# Shaping a minibinder against a WD40 repeat domain-containing protein

A tryptophan on a target loop was the landmark of this site, touched by three helices of our 70-residue starting minibinder. The target was a WD40 repeat domain-containing protein from the Terrabacteria group, or possibly one domain of it.

The target: MSKTFILDLATNQRVALFNPRQQNWNTHFAWSEDGVYVLGKTAVGRATVDALQMNNHRIVKSRFLWVAAGWHPPADV

The starting binder: SKEKRVLKKIRKGVKKLVKKDGTEASKELLEVAEKAKSPQEFIQPSSPYVKELGDDLIKIVNKAIEEVAN

The two are predicted to dock like this:
Amino acid sequence: MSKTFILDLATNQRVALFNPRQQNWNTHFAWSEDGVYVLGKTAVGRATVDALQMNNHRIVKSRFLWVAAGWHPPADV
Amino acid sequence: SKEKRVLKKIRKGVKKLVKKDGTEASKELLEVAEKAKSPQEFIQPSSPYVKELGDDLIKIVNKAIEEVAN
Repeated sequence: MSKTFILDLATNQRVALFNPRQQNWNTHFAWSEDGVYVLGKTAVGRATVDALQMNNHRIVKSRFLWVAAGWHPPADV
Repeated sequence: SKEKRVLKKIRKGVKKLVKKDGTEASKELLEVAEKAKSPQEFIQPSSPYVKELGDDLIKIVNKAIEEVAN
């Protein structure tokens, strides 16, 4: 994935997109309490959620069903 | 266990996706699938791929769950 800079609207910072090969998911994201939304914890995380459409309606609906069936989210240690 | 069977079917589905499309995103998703120890551990690190592979990701997970439930 090429390095791309995007704008975090919460802080008005220009940031690189999250790189799943080099960066830790839990540093930049969290699950909402019900597990259906990805929440950005950092400028990178917030900008990436928007740029990669990580909460579009199709995936949110699917996460809801997966949570209800017990296949999501992962257990925290 | 049901979790191991679901995960095995997720991996199979992602391997098929790599063969069909061969995109860098699909190959990266296969790495996620092979590293995961459970279906739950697959879904979290797969989340950055939703824009590019979301419909395929949903189909793969749903099919794996459905086939194991039946």

Every complex here was modelled and every outcome predicted, with nothing measured. That tryptophan was W71, and the site also included target W25, W31 and W66. In each round, a script made mutations in the parent sequence, the best binder so far.

## Round 1: E41→K and K51→V

E41, in helix 3, had no steady contact; K51, in helix 4, lay against target L52 and Q53 and bonded backbone to backbone with L52. The predicted verdict was strongly detrimental. No reliable pose emerged, leaving the cause unclear.

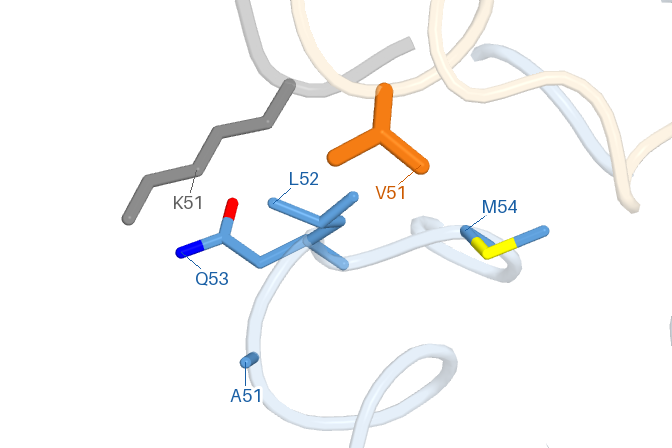
K51→V laid onto the earlier pose near target L52 and Q53, with the old side chain gray, the new orange and the target blue. Here and below, any dashes link polar atoms that lie close in one sampled model; the text follows the consensus of the predictions, so the two can differ.

## Round 2: V6→I, Q40→A and Q44→N

V6, in helix 1, touched target W71; in helix 3, Q40 hydrogen-bonded to target G70, and Q44 to target W25 and W31. These mutations seemed to hurt predicted binding badly. The pose became uncertain, perhaps because shorter side chains could not reach their partners.

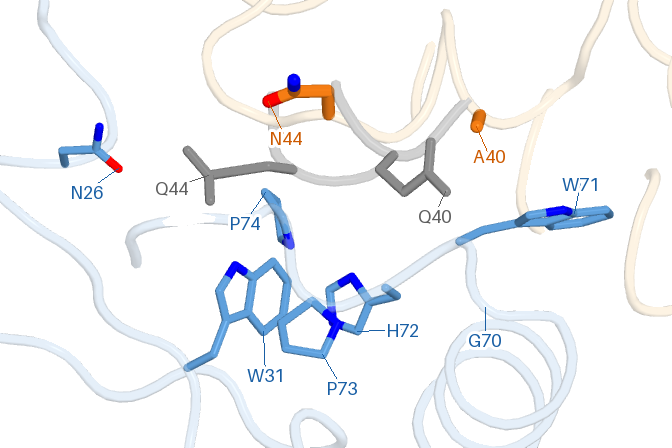
Q44→N and Q40→A near target W31, G70 and W71.

## Round 3: E34→L, Q40→H and P48→V

E34, in helix 2, had no steady partner, Q40 lay along the target's W71 loop, and loop residue P48 met target F18 and P20. So, against the parent sequence, this variant was predicted to bind tighter, and replaced it. H40 kept the bond to target G70, while V48 also reached target M54, plausibly burying more nonpolar surface.

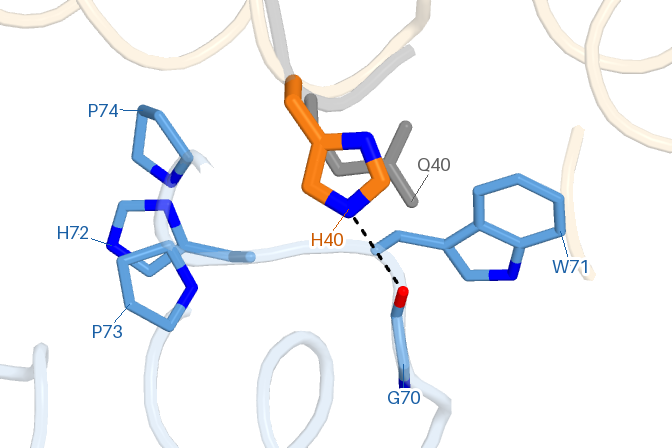
Q40→H beside target G70, W71 and P74.

## Round 4: T23→S and E66→D

Neither T23, in a loop, nor E66, in helix 4, steadily touched the target. The prediction was a worse binder. Hydrogen bonds to target G70 and W25 vanished elsewhere, suggesting an indirect effect, perhaps because aspartate suits helices less well than glutamate.

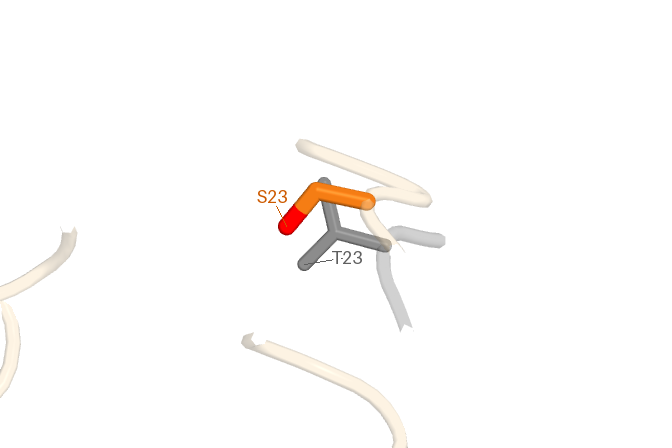
T23→S, with no target residue close enough to draw.

## Round 5: E3→K and P45→A

E3, in helix 1, rested on target W71; P45, in helix 3, grazed target W25. There was reason to expect much stronger binding, and this became the parent sequence. K3 only brushed target W71, A45 had no steady contact, and binder H40 gained target P73. Those contacts hardly explained the gain, though removing proline may have steadied helix 3.

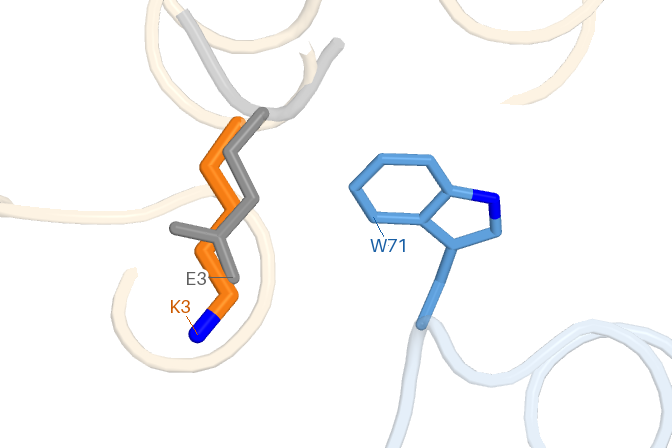
E3→K beside target W71.

## Round 6: E28→D, V50→K and I65→E

E28, in helix 2, touched target R21; in helix 4, V50 met target M54 and I59, and I65 met target W71. The computed verdict was severely detrimental. D28 formed a salt bridge with target R21, but K50 lost both hydrophobic partners, which probably suited a charged side chain poorly.

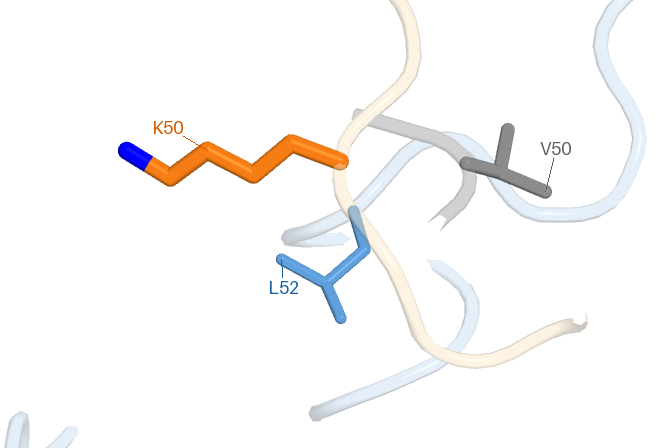
V50→K near target L52, with the old binder laid onto the new pose.

## Round 7: H40→Q, V48→E and I65→F

H40 bonded to target G70, V48 covered target F18, P20 and M54, and I65 touched target W71. The combination appeared to damage modelled binding greatly. F65 added target W66, but Q40 lacked the hydrogen bond and E48 kept only target P20, suggesting that a carboxylate fitted this greasy patch badly.

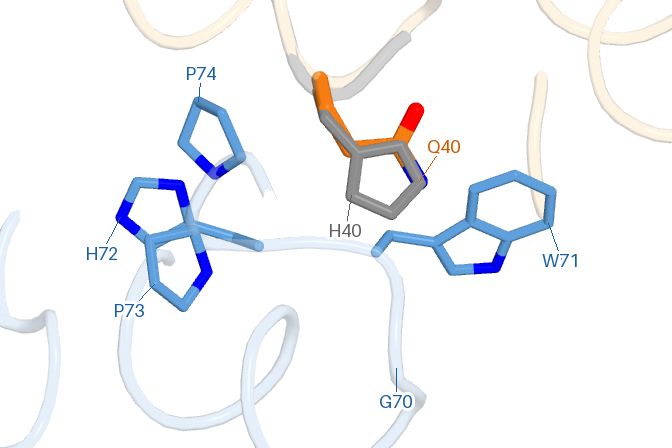
H40→Q near target G70, W71 and P74.

## Round 8: E28→Q and S47→R

E28 leaned on target R21, and S47, in helix 3, hydrogen-bonded to target W25. Beside the parent sequence, the variant was predicted to bind far more weakly. Q28 lost its contact, while R47 reached target W25, W31, V38 and M54. Its bulk may explain why binder Q44 let go of target W25.

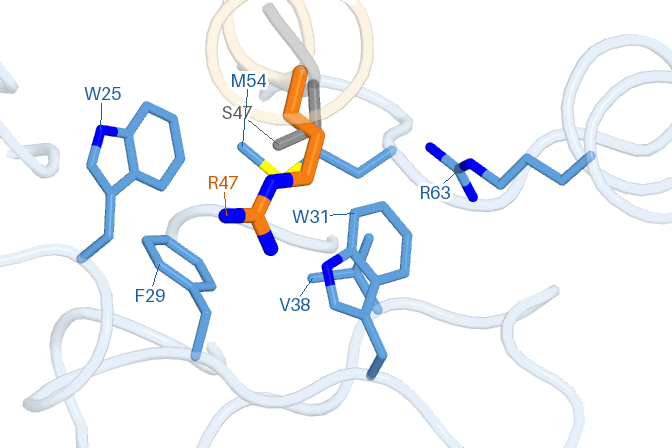
S47→R among target W25, W31, V38 and M54.

## Round 9: E28→Q, Q44→Y and S47→F

E28 touched target R21, while Q44 and S47 both hydrogen-bonded to target W25. Out came a much worse predicted binder. Y44 bonded to target N26 and F47 reached from target W25 to W66, but this packing apparently could not replace the lost bonds to target W25 and W31.

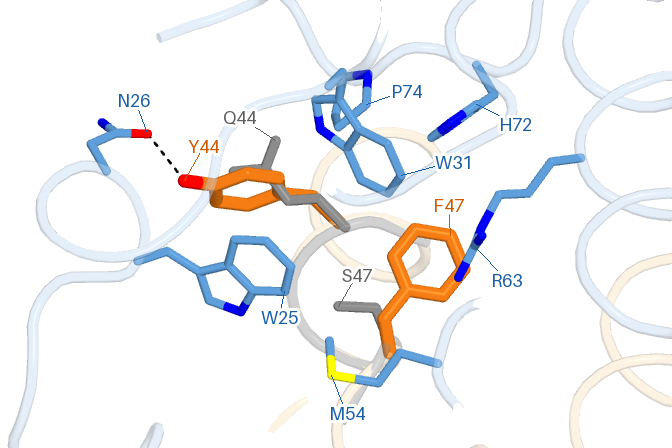
Q44→Y and S47→F near target W25, N26 and W31.

## Round 10: K2→R and E28→D

K2, in helix 1, lay on target W71, and E28 on target R21. The modelling gave reason to expect weaker binding. R2 kept its contact and D28 made a salt bridge, but binder H40 traded target G70 and W71 for H72, possibly a poor exchange.

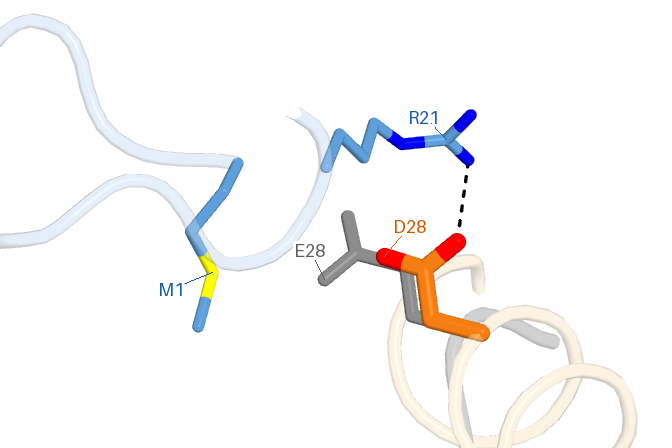
E28→D near target M1 and R21.

## Round 11: K2→R, I43→F and V48→F

K2 touched target W71; I43, in helix 3, sat against target W66, W71 and H72; V48 met target F18, P20 and M54. The prediction judged this variant highly detrimental. R2 and F43 kept those partners, while F48 spread to target W25 and F29. The rings may have displaced helix 3, since binder H40 and Q44 lost hydrogen bonds.

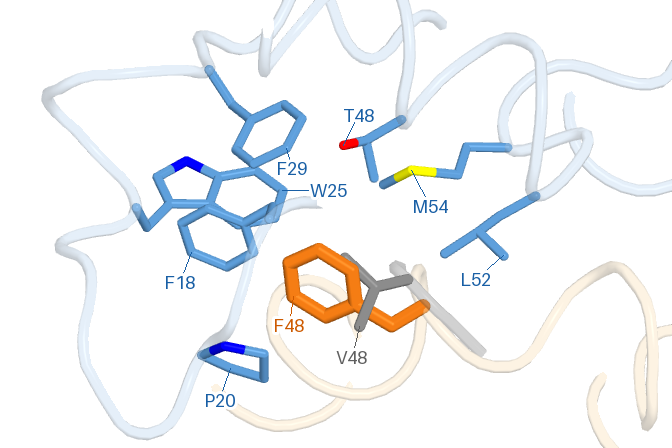
V48→F among target F18, W25, F29 and M54.

## Round 12: V50→I and K51→W

V50 contacted target M54 and I59, and K51 target L52 and Q53. This pair seemed to harm predicted binding substantially. I50 lost target M54 and W51 lost the backbone bond to target L52, so this stretch may have lacked room for bulkier residues.

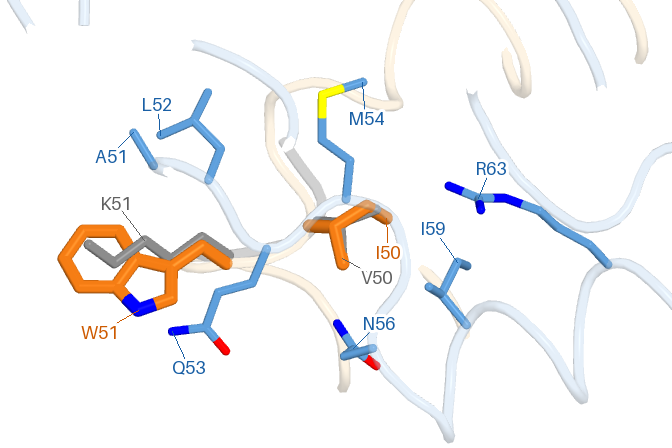
V50→I and K51→W near target L52, Q53, M54 and I59.

## Round 13: E24→R and I43→L

E24, in helix 2, skimmed target R21; I43 nestled against target W66, W71 and H72. So, versus the parent sequence, computed binding was far weaker. R24 had no steady contact, and L43 lost target W71. Either repulsion from target R21 or leucine's different branching could have contributed.

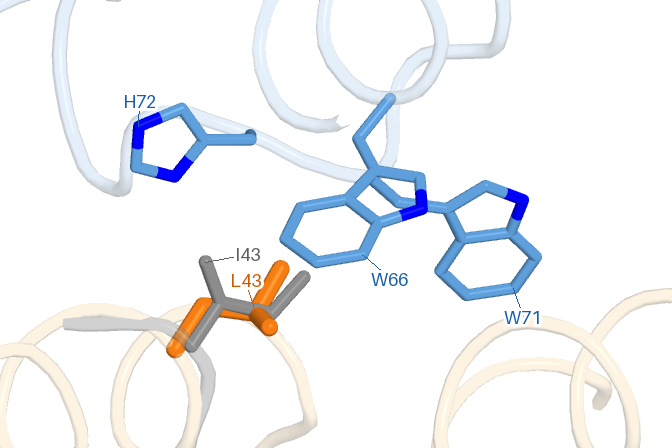
I43→L beside target W66, W71 and H72.

## Round 14: E28→D, K51→R and V61→L

E28 met target R21, K51 target L52 and Q53, and V61, in helix 4, target W66. The result was a worse binder, by prediction. D28 gained a salt bridge and R51 a bond to target A51, but binder H40 lost target G70 and W71, which perhaps mattered more.

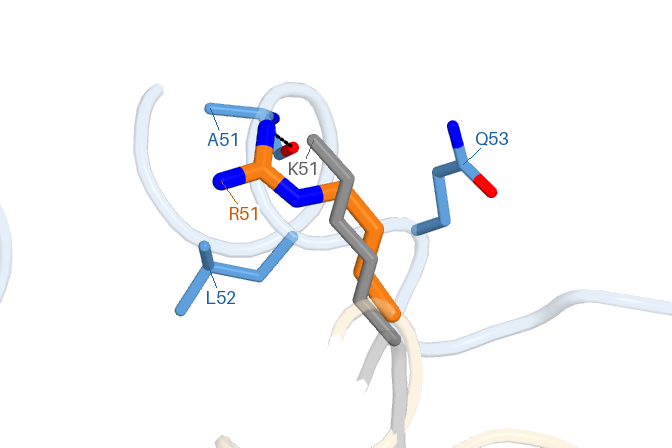
K51→R beside target A51, L52 and Q53.

## Round 15: K3→S, I43→T and Y49→F

K3 brushed target W71, I43 touched target W66, W71 and H72, and loop residue Y49 grazed target P20. We could expect neither stronger nor weaker binding, and the parent sequence stayed. S3 met target W71, F49 had no steady partner, and T43 hydrogen-bonded to target H72. Threonine, branched like isoleucine, may have preserved the fit.

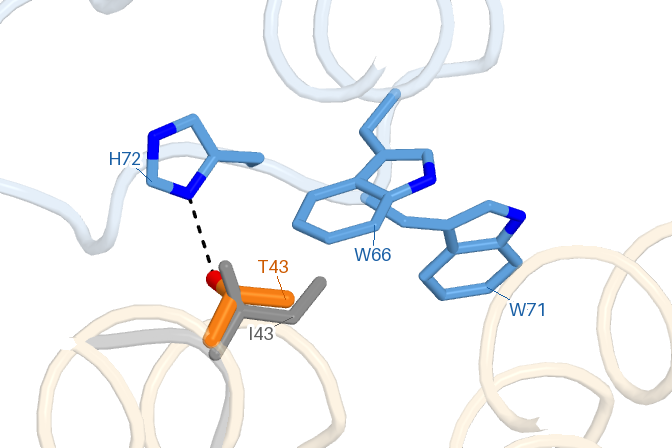
I43→T beside target W66, W71 and H72.

## Round 16: Y49→L and N62→H

Y49 lightly touched target P20, and N62, in helix 4, hydrogen-bonded to target W66. The modelled verdict was detrimental. L49 grazed target M1 and H62 kept the bond, so the contacts offered no clear explanation.

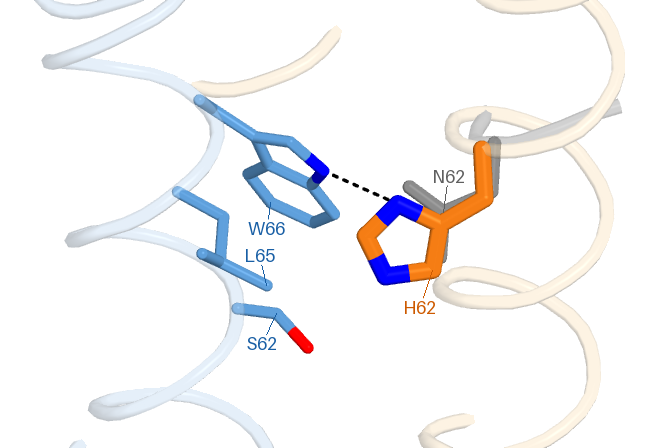
N62→H near target S62, L65 and W66.

## Round 17: I43→L and L57→Y

I43 lay against target W66, W71 and H72; L57, in helix 4, just reached target I59. Together these seemed to hurt predicted binding. Y57 settled onto target I59, but L43 kept only target H72, again hinting that leucine's shape fitted poorly.

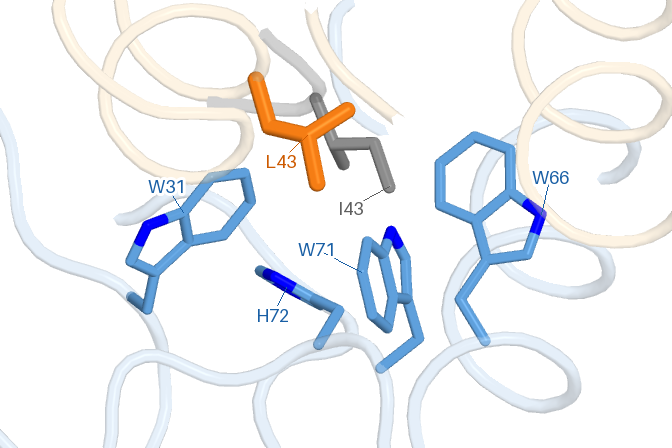
I43→L near target W31, W66, W71 and H72.

## Round 18: I43→A and S47→D

I43 contacted target W66, W71 and H72, and S47 bonded to target W25. Compared with the parent sequence, expected binding was much weaker. A43 lost target H72, while D47 swapped its hydrogen bond for a salt bridge with target R63. Lost packing and a partly buried charge may both have been costly.

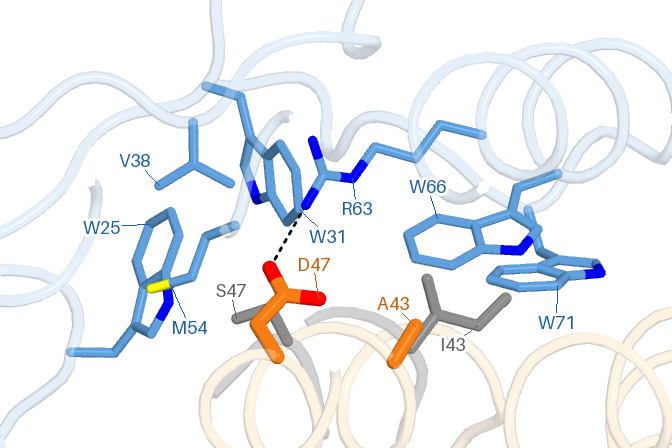
S47→D and I43→A near target W25, R63, W66 and W71.

## What this target wanted

The best design came from round 5 and carried E3→K, E34→L, Q40→H, P45→A and P48→V. It was predicted to bind far better than the start, with a confidently modelled interface.

Its sequence: SKKKRVLKKIRKGVKKLVKKDGTEASKELLEVALKAKSPHEFIQASSVYVKELGDDLIKIVNKAIEEVAN

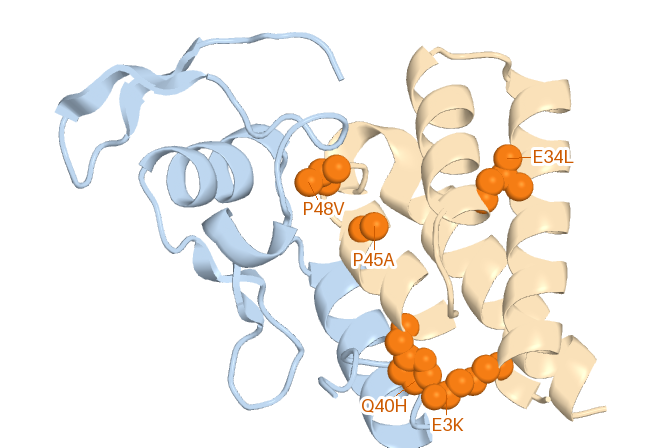
The final complex, with the target pale blue, the binder pale orange and the mutated side chains as orange spheres.

Mutations always came in groups, so none earned individual credit. Still, the predictions favored a proline-free stretch of helix 3 presenting H40 to the target's W71 loop, a beta-branched residue at 43 against target W66 and H72, and neutral, polar Q44 and S47 bonding to target W25, with Q44 also reaching target W31.

They favored compact hydrophobic residues at binder positions 48 and 50 around target M54, and K51's backbone paired with target L52. Binder V6, P39 and I65 gave target W71 nonpolar cover, binder V61 and N62 held target W66, and acidic binder E31 and D55 met target R21 and R58.

They disfavored variants with charge or bulk at binder positions 47, 48 and 50, leucine at 43, or new contacts gained at the expense of the hydrogen bonds to target G70 and W25.